A binding site built mostly from helices poses a mixed chemical problem: hydrophobic side chains lie beside charged ones, and a binder has to cover the former without stranding the latter away from water or a partner. Here that surface belongs to a putative TetR family transcriptional regulator from Azospirillum, and the binder is a nanobody.

Target sequence: MPAGTSVRRTAILTIAGRAFLRQGYADASMDGIAAEVGGSKSTLYRYFPSKAALFAAYVEEIGTLTWSALAAVQVEEKGTEAVLEDTARAYLDLILSPSALAVTRLVMAETGRFPEIGRIFYERGIRRAESQIAAILQRLAERSDVPGWNFLALPGAAAHFRALCEAGLHEKCLWGVYESASPEDVGSVAQQAVARFLRGCLGQIYL

Starting nanobody: QVQLQESGGGLVQAGGSLRLSCAASGNIYSINIMGWYRQAPGKEREFVAAITSSGRTNYADSVKGRFTISRDNAKNTVYLQMNSLKPEDTAVYYCASAADPYWGQGTQVTVSS

Folding the sequences together gives this model.
């Protein structure tokens, strides 16, 4: 892929994201986005054939660094708790970011009218995060140093881990009770989520 | 609304060091995973390193032990200290943040043999 094409695609996504978050999905238009990008409308459509395709690409792009970081988590070099804390902290940094909070609110508000954005957000955001978490849980379950860890790979475990991370702080930020979180709060929530997740998993084995 | 400005690239001999900086501006939120990618001519963009707001780091295998990512939340700045540079580290280095598709213009790093 030529470097100029990659730069153009990124510029389009930045402008599109701004349009979606300021105007909403309904009111953002391909014509308006093309005008702000510069160049022809046909150039925009060559990259993204529809508003839904553009939104899907935007949702994927906002998670890209987080998915890369999660894929790079060093499962064999750290204890289970440290691996899960790395995972939780990366995930929390994503979902608590201003853009992620804004996209989540947009989808919640508009998916009843535009079901495609709900499906896109679920597939490219939520399910993508669960897949990355599940891969880490699977790698932990394959280690021989923790008896009974195979239950970490059970259906639903990644979703439960995700939900524990989202409890409390994320809700308060999402509803606007808090304007923002601090790194210290993120750390505390991550530690709690991991502790509760591990107690639930280990208790299932021994209790 | 986060805007990223990379700096610190240049020409360096193999075995040398460089420190890249990425200043983030816009919202005052410090909750954002930040990191670096690189792209050599004719190759796909490659993950280099990431750091969470709370200081946890991840590195690509190809740079582990040689590169160190750090951040100064008060200055909204992320650093990449690159030691023991090799010609295969030659690339444009891009700063990135979670939940923001912005990739800056990049900063060129060239490592001569």
């Amino acid at each position: 892929m030529p470097a100029g094409t990659s730069v153009r695609r990124t510029a389009i996504l930045t402008i599109a994201g701004r349009a979606f978050l300021r105007q909403g999905y309904a009111d953002a238009s391909m014509d308006g986005i093309a005008a702000e990008v510069g160049g022809s409308k046909s150039t925009l459509y060559r990259y993204f054939p529809s508003k839904a395709a553009l939104f899907a690409a935007y949702v994927e792009e906002i998670g890209t660094l987080t998915w890369s970081a999660l894929a790079a988590v060093q499962v064999e070099e750290k204890g289970t708790e440290a691996v899960l804390e790395d995972t939780a902290r990366a995930y929390l940094d994503l979902i608590l970011s201003p853009s992620a909070l804004a996209v989540t609110r947009l989808v919640m508000a508009e998916t009843g009218r535009f079901p495609e954005i709900g499906r896109i957000f679920y597939e490219r955001g939520i399910r993508r995060a669960e897949s990355q978490i599940a891969a880490i849980l699977q790698r932990l379950a394959e280690r021989s140093d923790v008896p009974g860890w195979n239950f970490l790979a059970l259906p639903g475990a990644a979703a439960h881990f995700r939900a524990l991370c989202e409890a409390g702080l994320h809700e308060k930020c999402l509803w606007g009770v808090y304007e923002s979180a601090s790194p210290e709060d993120v750390g505390s929530v991550a530690q709690q989520a991991v502790a509760r997740f591990l107690r639930g998993c280990l208790g299932q084995i021994y209790l | 609304q986060v805007q990223l400005q990379e700096s610190g690239g240049g020409l360096v001999q193999a075995g040398g060091s460089l420190r890249l900086s990425c200043a983030a501006s816009g919202n005052i939120y410090s909750i954002n995973i930040m990191g670096w990618y690189r792209q050599a001519p004719g190759k796909e963009r490659e993950f280099v390193a990431a750091i969470t707001s709370s200081g946890r780091t991840n590195y690509a295998d190809s740079v582990k032990g040689r590169f160190t990512i750090s951040r100064d939340n008060a200055k909204n700045t992320v650093y990449l200290q690159m030691n023991s540079l090799k010609p295969e580290d030659t690339a444009v280095y891009y700063c990135a943040s979670a939940a923001d598709p912005y990739w800056g213009q990049g900063t060129q790093v060239t490592v001569s043999s």

All structures and outcomes are computed rather than measured, with each effect judged by comparing predicted interfaces. Numbering runs sequentially along each chain and follows no antibody scheme.

In the starting model, the nanobody's framework residues Tyr37 and Phe47 lie against the target helix bearing Leu65 and Ser68. Of the binding loops, CDR1 reaches target Asp93 and Leu96, CDR2 faces the charged stretch from Glu85 to Asp93, and CDR3 meets Tyr58 and Glu61. Each mutant is made from, and compared with, the best design so far, called the incumbent.

## Mutant 1: I33L and A99G

With I33L in CDR1 and A99G in CDR3, the mutant outperforms the starting design in silico. Binder Leu33 keeps isoleucine's contact with target Leu65 and adds Thr66, while giving up a backbone hydrogen bond to Asp93. Binder Gly99 gains a backbone-to-backbone hydrogen bond with target Ile62, perhaps because losing a methyl group lets the loop approach. Either swap could be responsible, and both carry forward.

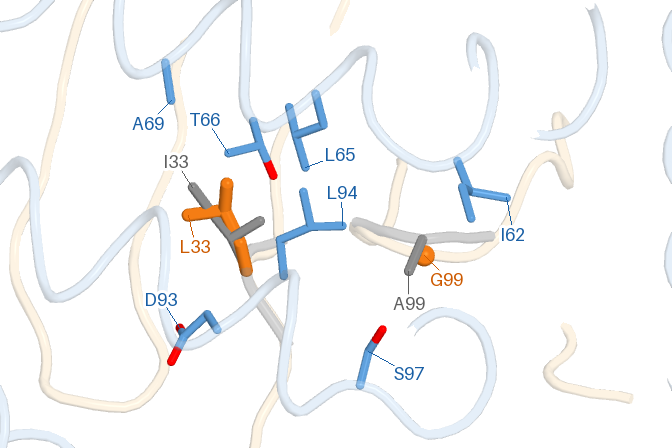
I33L and A99G near target Ile62, Leu65, Thr66 and Asp93, with old side chains gray, new ones orange and target residues blue. Dashes in these pictures mark polar contacts in a single prediction; the description keeps to bonds found in a majority of the models.

## Mutant 2: L33Q and P101A

Pairing L33Q in CDR1 with P101A in CDR3 leaves computed performance about level. Binder Gln33 trades leucine's packing on target Leu65 and Thr66 for hydrogen bonds to Thr66 and Asp93 and contact with Ala90. Binder Ala101 retains proline's target neighbors, Leu13, Tyr58 and Glu61, and its backbone bonds to Thr14. Gains and losses may cancel, and the incumbent stays.

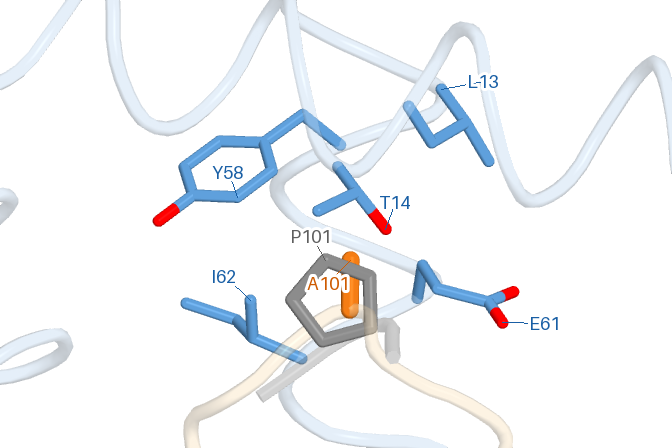
P101A beside target Leu13, Thr14, Tyr58 and Glu61.

## Mutant 3: Y29F and A98G

The swaps Y29F in CDR1 and A98G in CDR3 yield a mutant that outperforms the incumbent in silico. Binder Tyr29 rests on target Pro98, whereas Phe29 has no lasting partner, and position 98 only grazes the target before and after. Any benefit may be indirect, through a more flexible CDR3: binder Asp100 now hydrogen-bonds to target Ser99, and the backbone of binder Pro101 to target Thr14. Both swaps are kept.

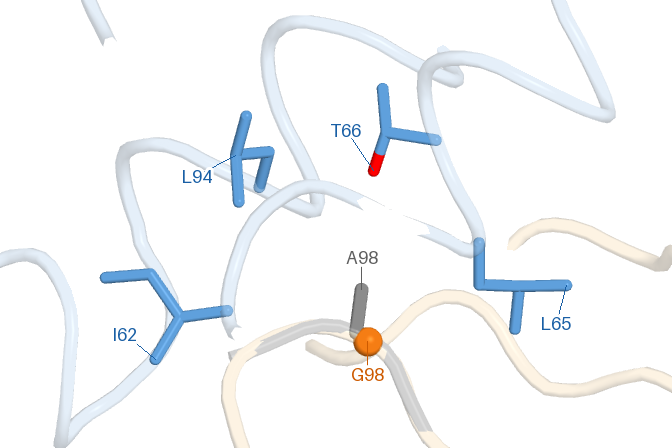
A98G near target Ile62, Leu65, Thr66 and Leu94.

## Mutant 4: A50V and R56I

Carrying A50V and R56I, both in CDR2, this mutant underperforms by a wide margin in silico. Binder Arg56 forms salt bridges with target Glu85 and Asp86, while Ile56 merely leans on Asp86. Binder Val50 reaches target Leu65 and Ala69, but binder Phe47 loses those same contacts. Charge pairing thus seems to be surrendered for little net packing, and the swaps are dropped.

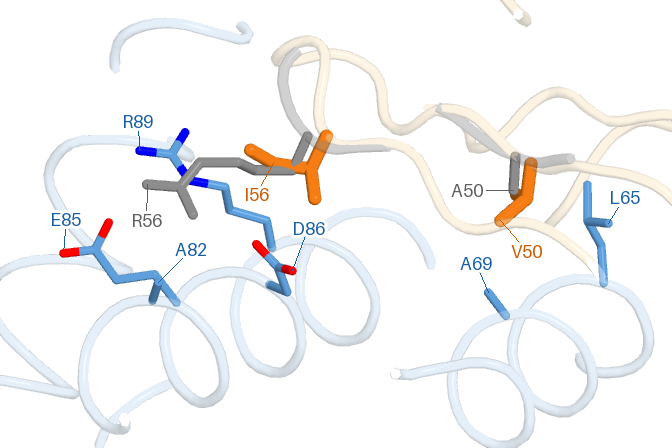
R56I and A50V with target Leu65, Ala69, Glu85 and Asp86.

## Mutant 5: I31F and R56W

Combining I31F in CDR1 with R56W in CDR2 makes the nanobody underperform heavily in silico. Binder Ile31 nestles among target Asp93, Leu96 and Ala181 through Pro183, but Phe31 reaches only Ser180 and Ala181. Binder Trp56 covers target Ala69, Val73 and Ala90 and hydrogen-bonds to Asp86, yet cannot form arginine's salt bridges. Either loss could outweigh the new packing.

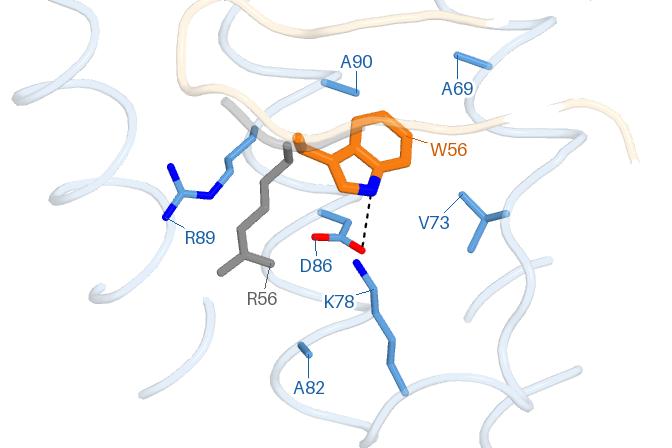
R56W among target Ala69, Val73, Asp86 and Ala90.

## Mutant 6: L33S and D100V

L33S in CDR1 and D100V in CDR3 together roughly match the incumbent in silico. Binder Ser33 exchanges packing on target Leu65 and Thr66 for a hydrogen bond to Asp93. Binder Val100 loses aspartate's bond to target Ser99, and the neighboring backbone bond to target Thr14 also disappears. Neither CDR3 bond therefore looks essential. The incumbent is retained.

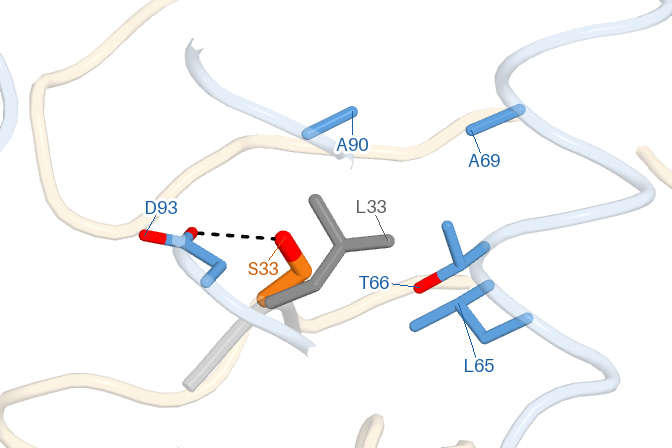
L33S beside target Leu65, Thr66 and Asp93.

## Mutant 7: I31Y and L33D

When CDR1 takes both I31Y and L33D, the mutant greatly underperforms in silico. No reliable arrangement of the complex emerges, so its contacts are unknown. Tyrosine may be too large for the niche of binder Ile31 by target Leu96 and Pro183. Aspartate at binder position 33, unlike the tolerated neutral glutamine and serine, could be repelled by target Asp93.

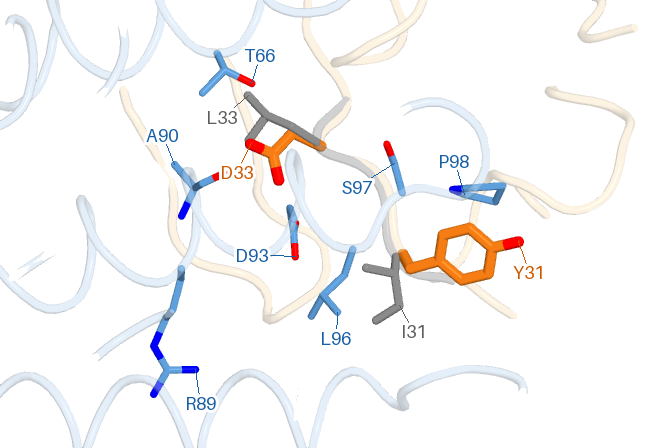
I31Y and L33D laid onto the incumbent's pose, near target Thr66, Asp93 and Leu96.

## Mutant 8: G98R and Y102K

The CDR3 swaps G98R and Y102K cause severe underperformance in silico, and the nanobody cannot be placed with confidence. In the incumbent, binder Gly98 only brushes target Ile62 and Leu65, as binder Tyr102 does target Thr14. Sparse contact need not mean spare room: arginine may crowd the target helix, although the lysine could also contribute.

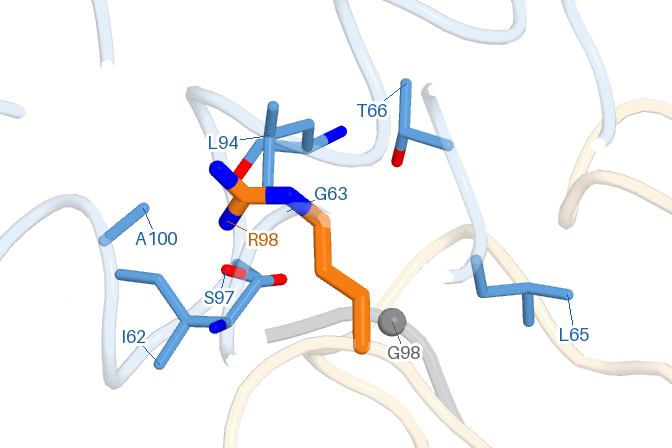
G98R superimposed on the incumbent's pose, with target Ile62, Leu65, Thr66 and Leu94.

## Mutant 9: S54H and G99M

This mutant, with S54H in CDR2 and G99M in CDR3, falls far short of the incumbent in silico. Its position on the target is uncertain. The replaced residues are small and both form hydrogen bonds, binder Ser54 to target Arg89 and binder Gly99 to the backbone of target Ile62. Larger side chains plausibly obstruct one or both close approaches.

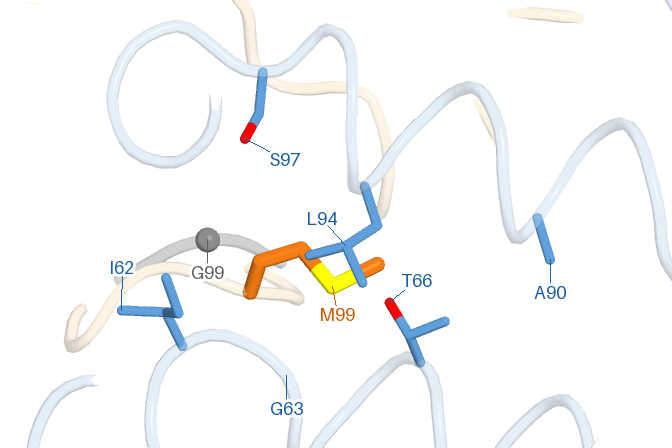
G99M overlaid on the incumbent's pose, near target Ile62, Thr66 and Leu94.

## Mutant 10: S30F and R56N

With S30F in CDR1 and R56N in CDR2, the design underperforms in silico. Binder Phe30 settles on target Pro183, which serine hardly reaches, but binder Ile31 loses target Leu96, Ala181 and Ser182. Binder Asn56 offers a neutral hydrogen bond to target Asp86 in place of the salt bridges. Scattered gains elsewhere apparently fail to compensate.

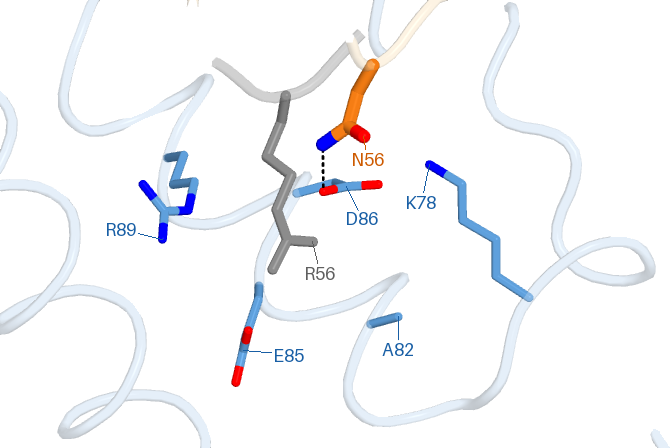
R56N facing target Glu85, Asp86 and Arg89.

## Mutant 11: N32D and P101G

N32D in CDR1 joins P101G in CDR3, and the result sharply underperforms in silico, with no dependable model of the complex. Glycine removes the ring that binder Pro101 sets against target Leu13, Tyr58 and Glu61, leaving less to pack than even alanine does. Binder Asn32 lies near target Asp93, so an acid there might add repulsion.

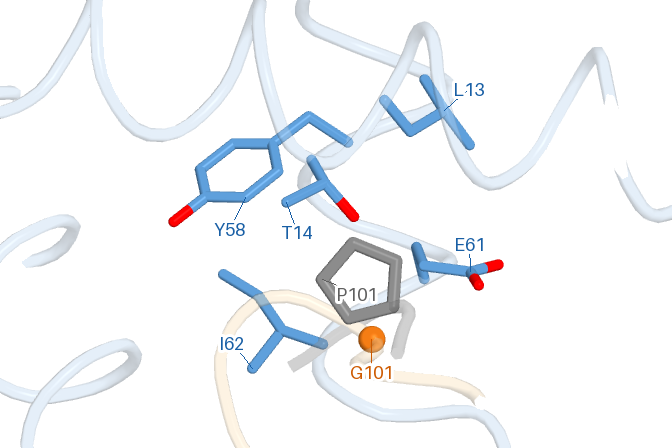
P101G with target Leu13, Tyr58, Glu61 and Ile62.

## Mutant 12: A96R and G99S

Little changes in silico when CDR3 receives A96R and G99S. Binder Ala96 scarcely meets the target, whereas Arg96 lies against target Leu65 and forms a salt bridge with Glu61. Binder Ser99, however, loses glycine's backbone bond to target Ile62. One effect may offset the other, and neither swap is adopted.

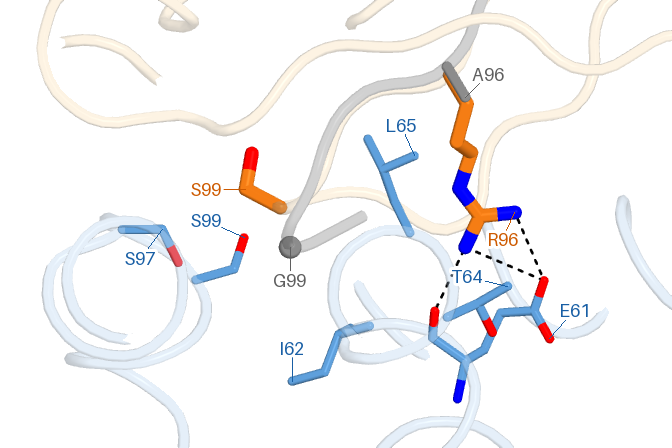
G99S and A96R near target Glu61, Ile62, Leu65 and Ser97.

## Mutant 13: S54G and N58D

The mutant bearing S54G and N58D in CDR2 strongly underperforms in silico. Binder Gly54 loses serine's hydrogen bond to target Arg89, and binder Asp58 touches target Ala69 instead of Val73. The nanobody shifts, pulling its Ile31 off target Leu96, Ala181 and Ser182 and bringing its Arg56 near the like charge of target Lys78. The missing bond, or a new acid near target Asp86, could drive that movement.

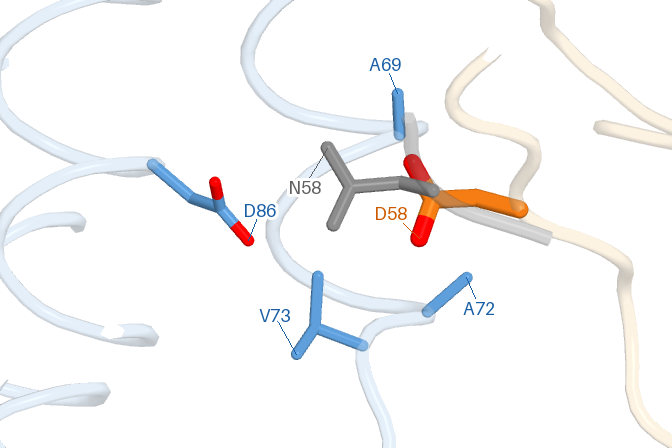
N58D beside target Ala69, Ala72, Val73 and Asp86.

## Mutant 14: S53Y and G98F

Introducing S53Y in CDR2 and G98F in CDR3 leaves the mutant far behind in silico, and its docking is unresolved. Binder Ser53 hydrogen-bonds to target Asp93 through both backbone and side chain, a compact geometry that tyrosine is unlikely to reproduce. Phenylalanine at binder position 98 may, like arginine, lack room near target Leu65.

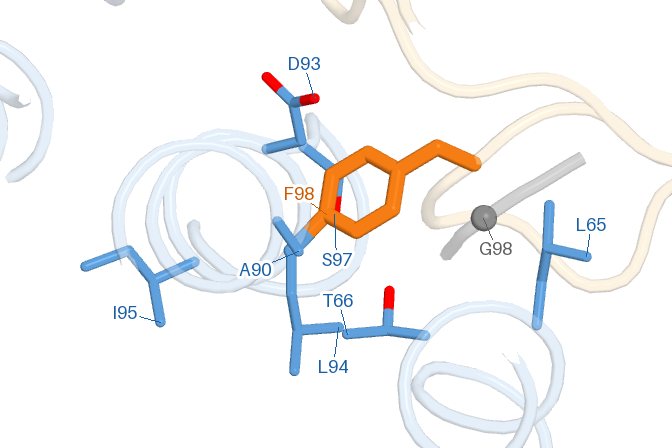
G98F among target Leu65, Thr66, Asp93 and Leu94.

## Mutant 15: I31M and G99L

Together, I31M in CDR1 and G99L in CDR3 underperform drastically in silico. The prediction is too uncertain to supply new contacts. Flexible methionine may fill the site by target Leu96 less snugly than branched isoleucine, while leucine may block the backbone approach of binder Gly99 to target Ile62.

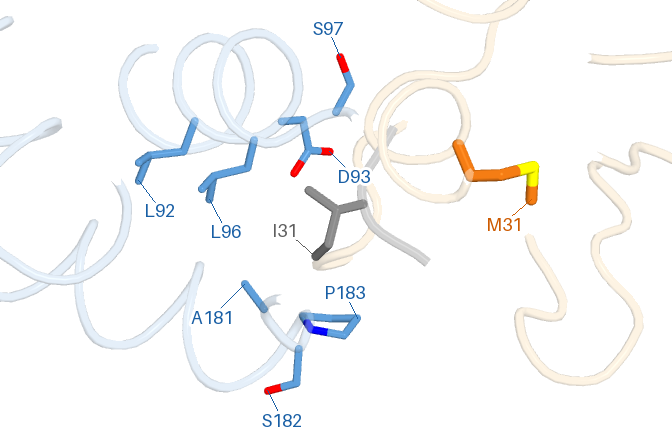
I31M laid onto the incumbent's pose, with target Asp93, Leu96, Ala181 and Pro183.

## Mutant 16: G98L and G99W

With the adjacent CDR3 swaps G98L and G99W, the nanobody vastly underperforms in silico and has no trustworthy placement. Because only the glycines change, the damage can be assigned to this pair, though to neither alone. The loop probably needs little bulk, or considerable flexibility, where it passes target Ile62 and Leu65.

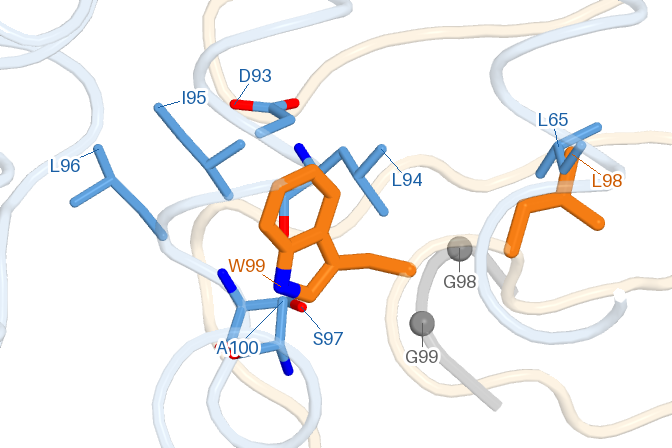
G99W and G98L superimposed on the incumbent's pose, near target Leu65, Leu94 and Ser97.

## Mutant 17: N58F and P101I

N58F in CDR2 and P101I in CDR3 produce a mutant that outperforms the incumbent in silico. Where binder Asn58 touches only target Val73, Phe58 spreads across Ala69, Val73, Asp86 and Ala90. Binder Ile101 keeps proline's packing and adds target Ile62, although the backbone bond to Thr14 goes and binder Trp103 leaves target Thr10. Broader hydrophobic burial at either site is a likely explanation, and both swaps are kept.

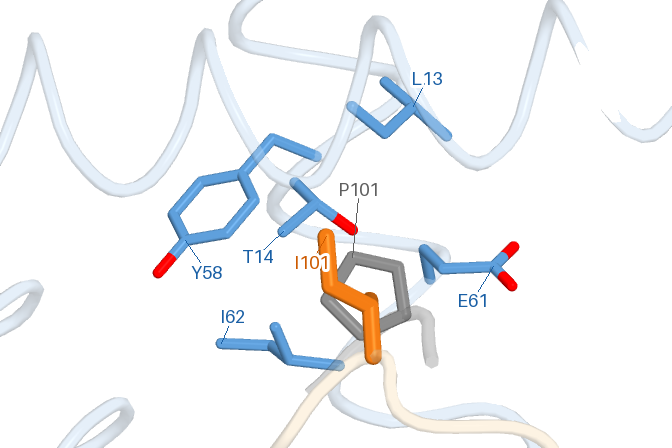
P101I against target Leu13, Tyr58, Glu61 and Ile62.

## What the predictions favor

Mutant 17 is the best overall and far outperforms the start in silico. It carries Y29F, I33L, N58F, A98G, A99G and P101I.

Final nanobody: QVQLQESGGGLVQAGGSLRLSCAASGNIFSINLMGWYRQAPGKEREFVAAITSSGRTFYADSVKGRFTISRDNAKNTVYLQMNSLKPEDTAVYYCASGGDIYWGQGTQVTVSS

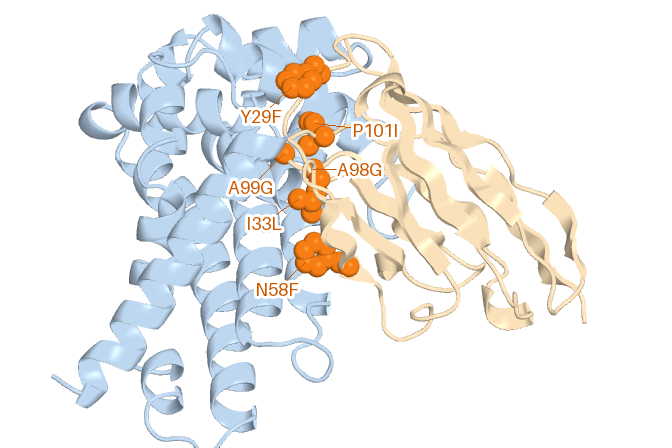
The whole final complex, with the target pale blue, the binder pale orange and side chains that differ from the start as orange spheres.

Since the swaps come in pairs, preferences at single positions remain inferences. The predictions favor fitted hydrophobic side chains on the binder: Ile31 against target Leu96 and Pro183, Phe58 over target Ala69 and Val73, and Ile101 by target Leu13 and Ile62. Binder Tyr37 and Phe47 cover the helix around target Leu65, though neither is varied. Binder position 33 appears more forgiving, accepting leucine or a neutral polar residue.

At the charged stretch, the models favor specific partners: binder Arg56 for target Glu85 and Asp86, binder Ser53 for target Asp93, and binder Ser54 for target Arg89. In CDR3 they favor small residues, preferably glycine, at positions 98 and 99.

For predicted binding, the changes to avoid in the nanobody are bulk at 98 or 99, replacement of Ile31, Arg56 or the serines at 53 and 54, glycine at 101, and new acids at 32, 33 or 58, close to the target's own carboxylates.